The target is a YbaB/EbfC family DNA-binding protein from Gandjariella thermophila, and the sequence used may be just one domain of it. The site is a mostly helical surface, and the binder is an 81-residue minibinder with three helices. Structures here are computed rather than measured, as is every judgment of binding drawn from them.

Target sequence: MPSSGPDDMERQIDQWAAQVHDKARRYQELKEDLAAISSTATAANGAIKVTVGASGLLTNLELTEDVRTMRAHYLAAQIMDAIRKAQSTLGAQVTELMQQRVGEDTQSIAVVAANYARQFPQPDEQDEGRVADNDGILDSLRGSATRRSP

Starting binder: MLRDLLDQFADDLVDRYTEAGTDEDEEDAIEEVQRMVREFRRRVRDGDDDGGFPIDYIELMLDALELIEQVALILRRARRA

The two are predicted to dock like this:
């Protein structure tokens, strides 16, 4: 008969609180792991090196003297490209850490993965989007070259 | 917007705290907190996040879990009254 007597309810509250406390501890450990994430990428044949953290924040920018001969627009574009490349690896790193610390929380992992993909798209995704815009014209003409990377 | 969600969650818990003191309130408080966590996850999944970054989501989850622990303490005190 009843499992909802006073002692049962107190045990349920205690068990629930212990589960919540354990989950909070594991999220705290995840937060500490994320603070150690660092992603690095280069551009302009190594003249530019950038480092970003788990939030995508730029934490280091290194330039060699080779940049002194670059036009300003080119230098700026190369720095931004290096930042995007470094940022594009963050989703996989963060979701791996989440799997390790809070792997049972699959909804949270999916939400975080989607946010990283939206905020820091892979370069291939951007290229595929542009190629897809042109693809319908050539395919309707039939039979000739398929769309490949431009 | 994630901050606004956290503020609303905290206000709801404070309101529940002032009503604690009966067995019906205890069960309702637990269900309310569980509903709040599910609603929070749904809102973040639907992409309504000014802070939109995974770090902000993790910190908001930690804040929500801490508030839930405070509710559990309140429920235990209420049962002793």
């Amino acid at each position: 008969m009843p499992s909802s007597g006073p002692d049962d309810m107190e045990r349920q509250i205690d068990q629930w609180a212990a589960q919540v406390h354990d989950k909070a501890r594991r999220y705290q450990e995840l937060k500490e792991d994320l603070a150690a994430i660092s992603s690095t990428a280069t551009a302009a044949n190594g003249a530019i090196k950038v480092t970003v953290g788990a939030s995508g924040l730029l934490t280091n920018l290194e330039l060699t003297e080779d940049v002194r001969t670059m036009r300003a627009h080119y230098l700026a574009a190369q720095i931004m490209d290096a930042i995007r490349k470094a940022q594009s690896t963050l989703g996989a790193q963060v979701t791996e850490l989440m799997q390790q610390r809070v792997g049972e929380d699959t909804q949270s992992i999916a939400v975080v993965a989607a946010n990283y993909a939206r905020q820091f798209p892979q370069p291939d995704e951007q290229d595929e989007g542009r190629v897809a815009d042109n693809d319908g014209i050539l395919d309707s003409l039939r039979g000739s070259a398929t769309r490949r990377s431009p | 917007m994630l901050r606004d969600l956290l503020d609303q969650f905290a206000d709801d818990l404070v309101d529940r705290y002032t009503e604690a003191g009966t067995d019906e309130d205890e069960e309702d408080a637990i269900e309310e907190v569980q509903r709040m966590v599910r609603e929070f996850r749904r809102r973040v999944r639907d992409g309504d996040d000014d802070g939109g970054f995974p770090i902000d989501y993790i910190e908001l989850m930690l804040d929500a879990l801490e508030l839930i622990e405070q509710v559990a303490l309140i429920l235990r005190r209420a049962r002793r009254a």

The starting binder has no convincing modelled position on the target. Each mutant is made from, and compared with, the best design so far, called the parent. Swaps always refer to binder residues.

The first mutant makes two swaps in helix 3, P54V and I58V. With no reliable starting complex, neither old residue has known partners. So here's the deal: this mutant is predicted to bind better, and it becomes the parent. V54 settles among target L34, V94, V112 and Y116, while V58 lies against target Y27, L30 and K31. Both valines meet largely hydrophobic surroundings, which plausibly anchors the helix, though their contributions cannot be separated.

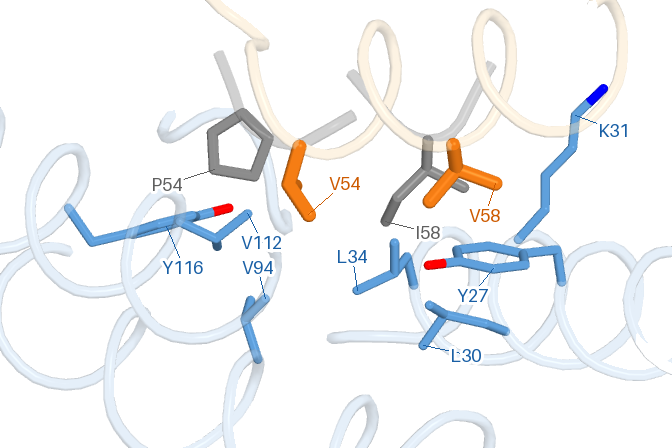
P54V and I58V, with old side chains in gray, new ones in orange, and target residues including Y27, L34, V94 and Y116 in blue. Throughout, dashed lines are the polar contacts of just the one model drawn; only those that persist from model to model count as bonds in the text.

Next come F9M, Y57R and L62P. F9 has no consistent partner, Y57 grazes target V112, and L62 rests on target A24, Y27, Q28 and K31. Engagement with the target likely fades sharply, so the parent stays. The mutant has no reliable docked position. A proline within helix 3 could distort the main binding helix, although the other swaps may share the blame.

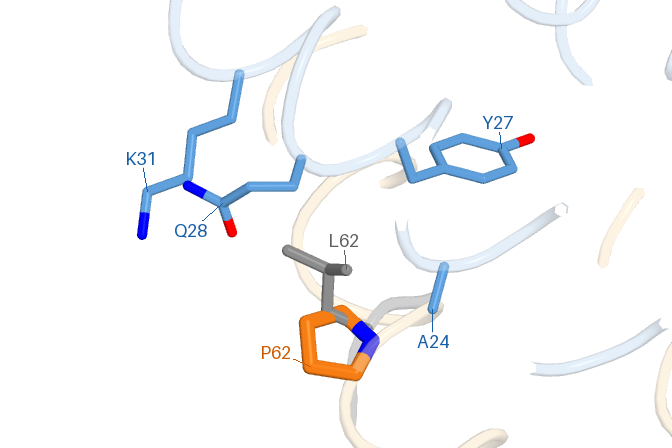
L62P near target A24, Y27, Q28 and K31, with the mutant laid onto the parent's pose.

D25P changes a loop residue with no regular target contact, and E69L replaces a helix 3 glutamate that hydrogen-bonds to target H21. Status of the pair: predicted affinity improves over the parent, and both are carried forward. L69 lies against target A17, V20 and H21, while P25 stays off the interface. Covering this fairly nonpolar patch may be worth more than the hydrogen bond, though the proline could also help by stiffening its loop.

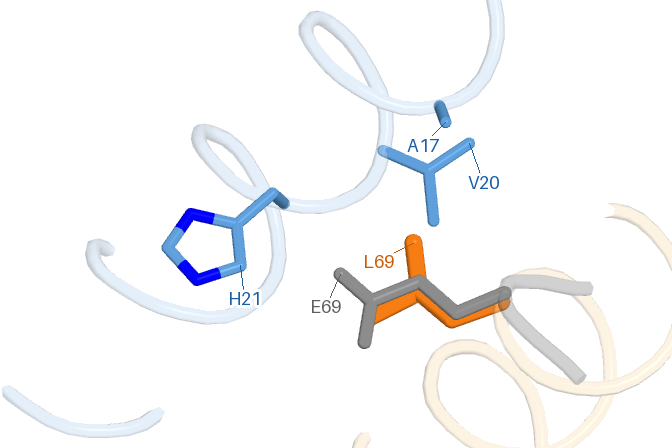
E69L beside target A17, V20 and H21.

A20F is paired with F53E. A20, in helix 1, has no lasting contact, whereas the loop residue F53 leans on target V111, V112 and N115. The modelled grip on the target tightens, making this the new parent. F20 reaches target M9, Q12, I13 and W16. E53 only brushes target N115, and binder L2 now meets target V111 and V112. The likely gain is a new hydrophobic patch for helix 1, with L2 covering surface that F53 gives up.

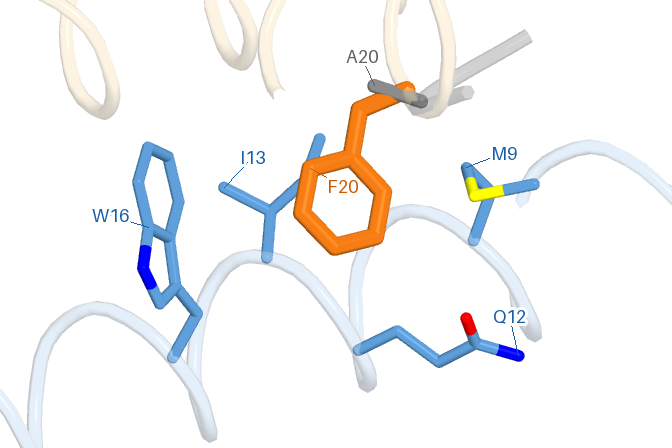
A20F with target M9, Q12, I13 and W16.

The following mutant combines L13M, G52R and V54P. L13, in helix 1, touches target W16, the loop residue G52 has no steady partner, and V54 sits among target L34, V94, V112 and Y116. These swaps leave the predicted grip much looser, and none is kept. M13 loses the tryptophan, R52 grazes target Q119, and P54 meets target N115 and Y116, away from most of valine's partners. Weaker hydrophobic packing on both helices is a plausible cause.

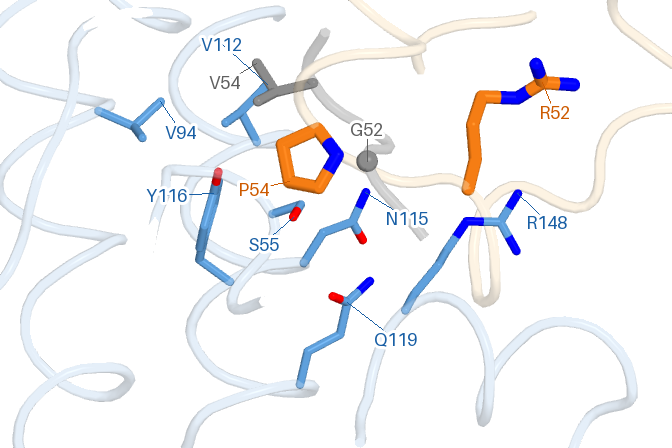
V54P and G52R, with target residues including V94, V112, N115, Y116 and Q119.

M1G trims the N-terminal methionine, which lightly touches target V111 and N115, while V54P replaces the valine in the hydrophobic cluster around target V94. Together they render the binder far less potent in the prediction, and the parent stands. G1 has no stable contact, P54 retains only target Y116, and binder L2 leaves target V111 and V112. This end of the interface seems to come unseated.

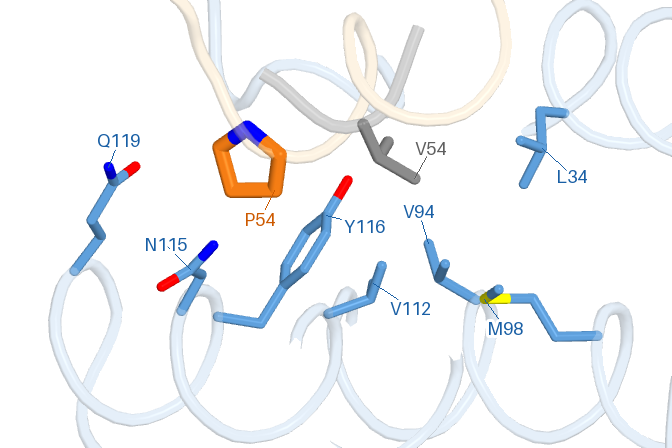
V54P among target residues including L34, V94, V112 and Y116.

L5A and F9E alter helix 1, and G47A alters helix 2. L5 rests on target Q107 and S108, while F9 and G47 lack steady partners. Here the mutant is predicted to bind far better, and it takes over as parent. E9 forms a salt bridge with target K23, A5 just reaches target S108, and A47 stays off the interface. Binder L2 gains target S108, and binder Y57 hydrogen-bonds to target D105. Charge pairing, less crowding at position 5 and alanine's preference for helices could all contribute, but none is isolated.

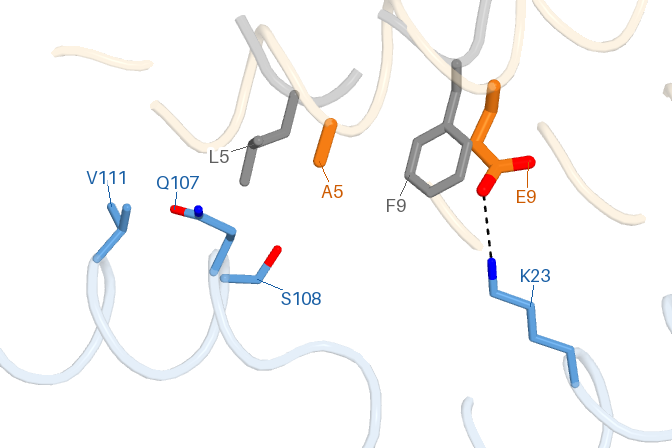
L5A and F9E with target K23, Q107, S108 and V111.

V58G, L65Y and R79Q all fall in helix 3. V58 contacts target Y27, L30 and K31; L65 contacts target V20, K23 and A24; and R79 contacts target M9 and E10. Engagement likely falls steeply, and the swaps are dropped. No dependable complex emerges. Glycine removes packing and tends to weaken helices, and tyrosine may be too large for leucine's place, but the cause cannot be pinned to one swap.

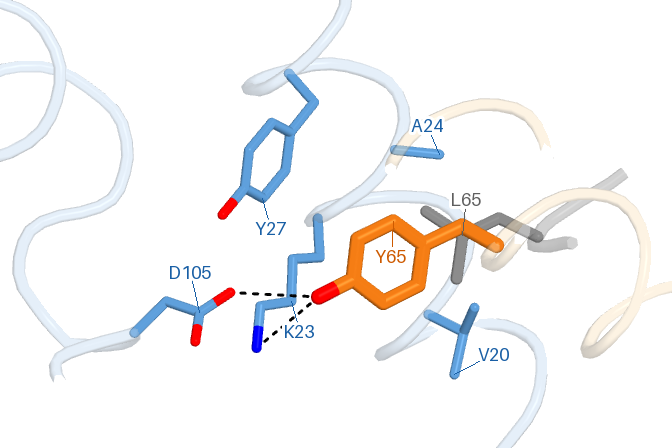
L65Y near target V20, K23, A24, Y27 and D105.

L13M and G52R now appear as a pair, replacing the leucine on target W16 and a loop glycine without regular contacts. Predicted affinity is diminished versus the parent, which is retained. M13 only skims the tryptophan, and R52 finds no steady partner. Leucine may fit the ring better, or the loop may need glycine's flexibility. The loss is milder than when V54P accompanied them, pointing to a cost from the proline, although the parents differ.

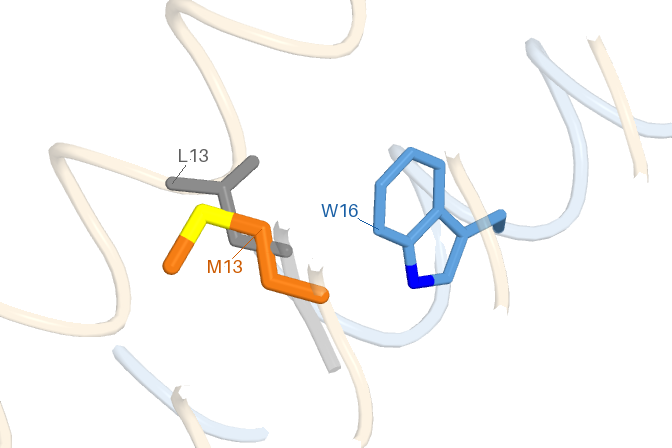
L13M next to target W16.

Another mutant joins G52R, at that same loop glycine, to L62I, where leucine lies on target A24, Y27 and Q28. The computed grip loosens, so neither swap is adopted. R52 again has no stable partner, and I62 keeps target Y27 and Q28 but trades A24 for K31. Isoleucine branches closer to the backbone and may fit less well, though G52R is common to this loss and the previous one.

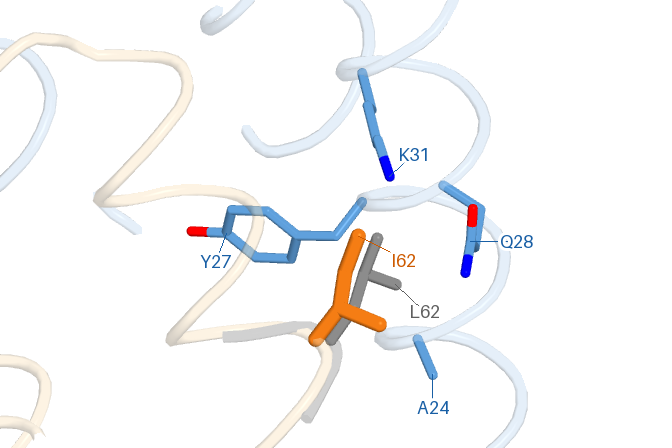
L62I with target A24, Y27, Q28 and K31.

D7S changes a helix 1 aspartate with no consistent target contact, and R79L replaces the arginine lying along target M9 and E10. The binder's expected grip is thereby greatly loosened, and the parent is unchanged. S7 remains off the interface, while L79 keeps arginine's partners and adds target I13. Elsewhere, binder L2 loses target V112 and binder Y57 loses its bond to target D105. The extra packing may not repay removing a positive charge beside target E10.

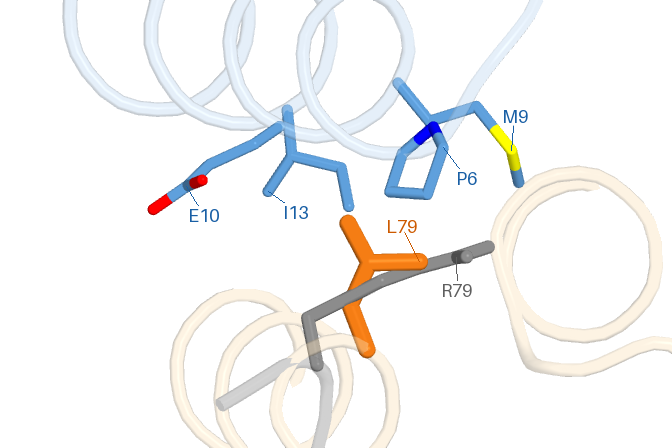
R79L near target P6, M9, E10 and I13.

A5L restores leucine where alanine grazes target S108, and E9D shortens the glutamate paired with target K23. The pair renders the binder much less potent by prediction and is discarded. D9 loses the salt bridge, and L5 only brushes target Q107 and S108. The binder's L2 loses target S108 and its Y57 loses target D105, although its R80 gains a salt bridge to target E10. Aspartate probably cannot reach the lysine, and leucine may crowd its neighbors.

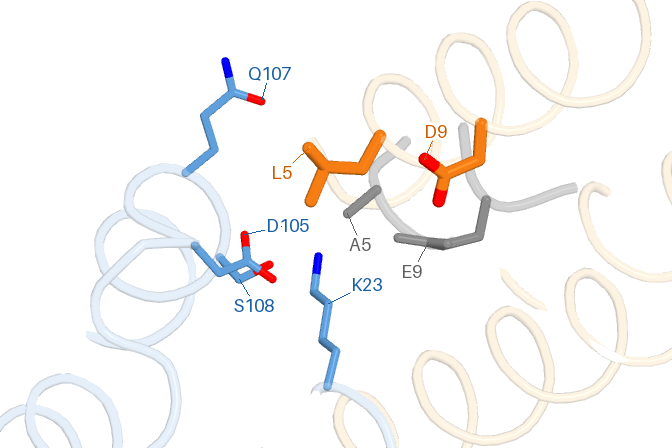
A5L and E9D with target K23, D105, Q107 and S108.

L13M and V54P are tried together, at the leucine on target W16 and the valine among target L34, V94, V112 and Y116. The upshot is far worse predicted binding, and the parent stays. M13 has no lasting contact, and P54 keeps target V94 and Y116 but misses L34 and V112. Both replacements are nonpolar, so shape appears to matter as well as hydrophobicity.

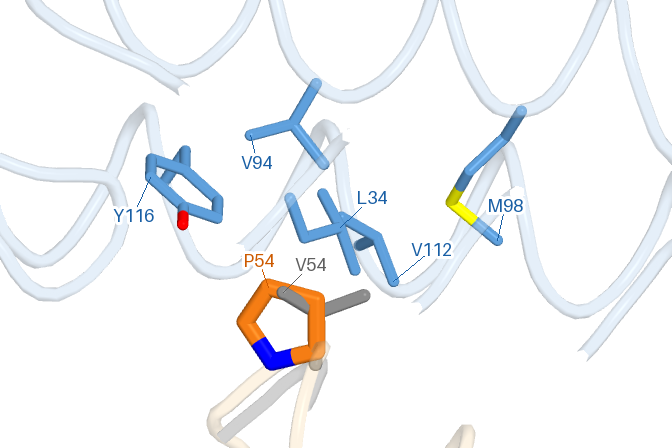
V54P with target L34, V94, M98, V112 and Y116.

L2V and L69V shorten two leucines, one on target S108, V111 and V112, the other on target A17, V20 and H21. Engagement likely weakens a great deal, and both leucines are retained. V2 barely reaches target V111, and V69 holds only target H21. Valine seems too short to span these gaps.

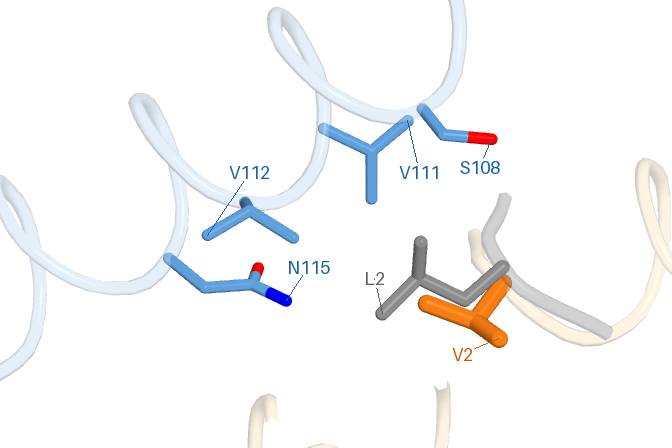
L2V near target S108, V111, V112 and N115.

V54P is next combined with L65K, changing the valine in the cluster around target V94 and the leucine on target V20, K23 and A24. Predicted affinity drops far below the parent's, and the mutant is set aside. It has no trustworthy bound arrangement. Beyond any cost of the proline, lysine would bring a positive charge onto a largely nonpolar patch beside target K23.

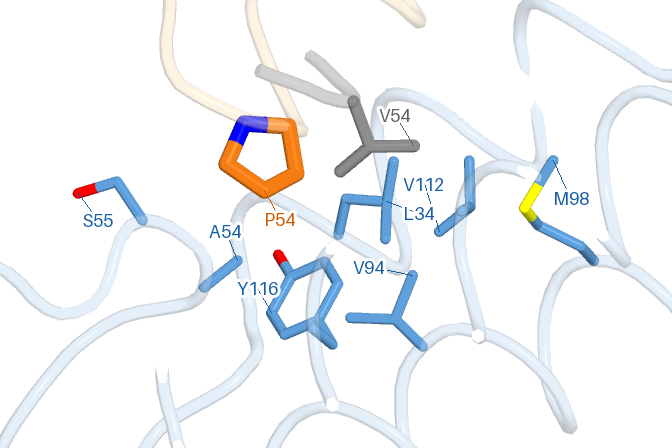
V54P near target residues including L34, V94, V112 and Y116, with the mutant laid onto the parent's pose.

F20M replaces the ring that covers target M9, Q12, I13 and W16, and L75V changes a helix 3 leucine that skims target I13 and W16. The modelled grip slackens greatly, so the parent remains. M20 keeps only target W16, and V75 rests on target I13. Binder L2 and Y57 lose contacts, and binder E9 ends up near the like-charged target D105. Losing the broad aromatic side chain may let the binder shift.

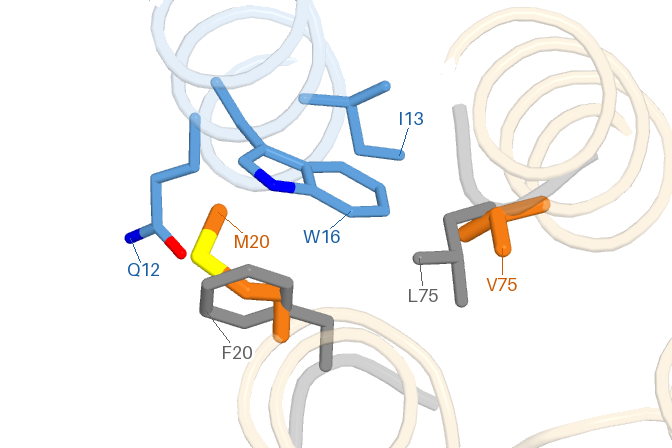
F20M and L75V with target Q12, I13 and W16, with the parent laid onto the mutant's pose.

I30L, E53D and V54P form the next set. I30, in helix 2, has no steady partner, E53 grazes target S55, and V54 occupies its hydrophobic cluster. With these changes the predicted grip is far looser, and none is carried forward. L30 stays off the interface, D53 brushes target S55 and Q119, and P54 meets target Y116 and Q119. The backbone of binder G52 hydrogen-bonds to target Q119, but binder L2 loses its packing. Once more, proline seems unable to hold valine's seat.

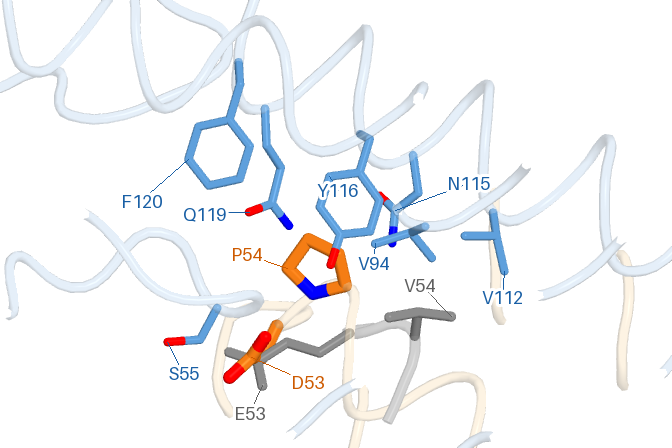
V54P and E53D, with target residues including S55, V94, V112, Y116 and Q119.

M61Y and L65Q alter the middle of helix 3, where M61 touches target Y27 and L65 touches target V20, K23 and A24. They render the binder far less potent in the model and are not kept. Y61 still meets target Y27, and Q65 keeps target V20 and A24, but binder Y57 loses its hydrogen bonds to target D105 and S108. Polar glutamine may suit the patch poorly, or the bulkier Y61 may displace Y57.

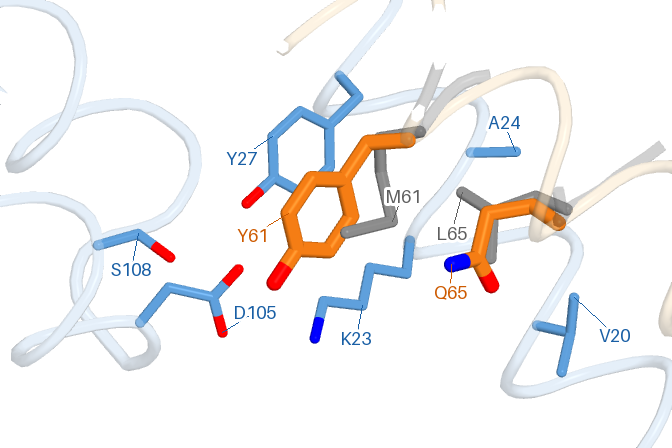
L65Q and M61Y with target V20, K23, A24, Y27, D105 and S108.

V54S and I55V change neighbors in helix 3, the valine among target L34, V94, V112 and Y116 and an isoleucine that just touches target L34. This mutant is expected to bind far worse, leaving the parent in place. S54 has no stable contact, V55 meets target S55, and binder L2 loses its packing. Small, polar serine is probably a poor filler for a hydrophobic hollow.

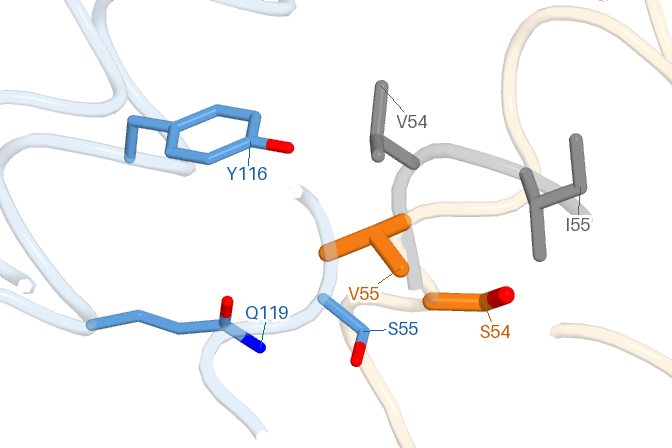
V54S and I55V near target S55, Y116 and Q119, with the parent laid onto the mutant's pose.

The best design overall carries L5A, F9E, A20F, D25P, G47A, F53E, P54V, I58V and E69L. It has a confidently modelled interface and is predicted to bind far better than the starting binder.

Final binder: MLRDALDQEADDLVDRYTEFGTDEPEEDAIEEVQRMVREFRRRVRDADDDGGEVIDYVELMLDALELILQVALILRRARRA

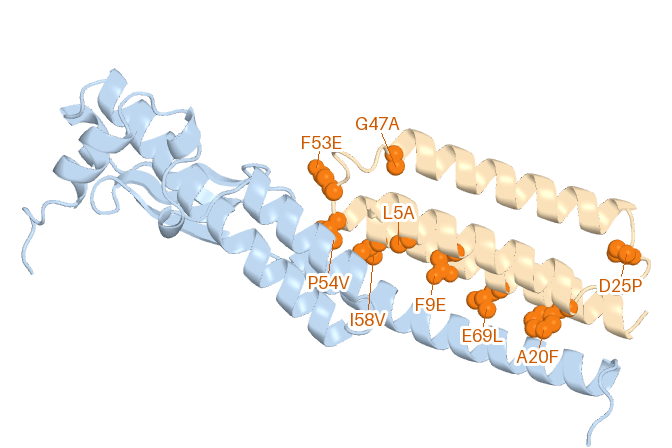
The whole final complex, with the target in pale blue, the binder in pale orange and side chains that differ from the start as orange spheres.

For this target, the predictions favor a stripe of well-fitted hydrophobic side chains along binder helix 3. Valine at 54 sits among target L34, V94, V112 and Y116, valine at 58 meets target Y27 and L30, and leucines at 62, 65 and 69 follow the target helix from Q28 back to A17. Helix 1 supports them with leucine at 2 on target V111 and V112, leucine at 13 on target W16, and phenylalanine at 20 over target M9, I13 and W16.

Around that core, the models favor a small residue at binder position 5, glutamate at 9 to reach target K23, and tyrosine at 57 to bond with target D105 and S108. Binder R76 and R79 lie by the acidic stretch around target E10 and D14, although R76 is never varied. The predictions argue against proline or serine at 54, proline at 62, polar or bulky residues at 65, arginine at 52, shorter side chains at 2, 9, 58 and 69, and losing the ring at 20 or the charge at 79. Since swaps always come in groups, these preferences are inferences, best supported at position 54.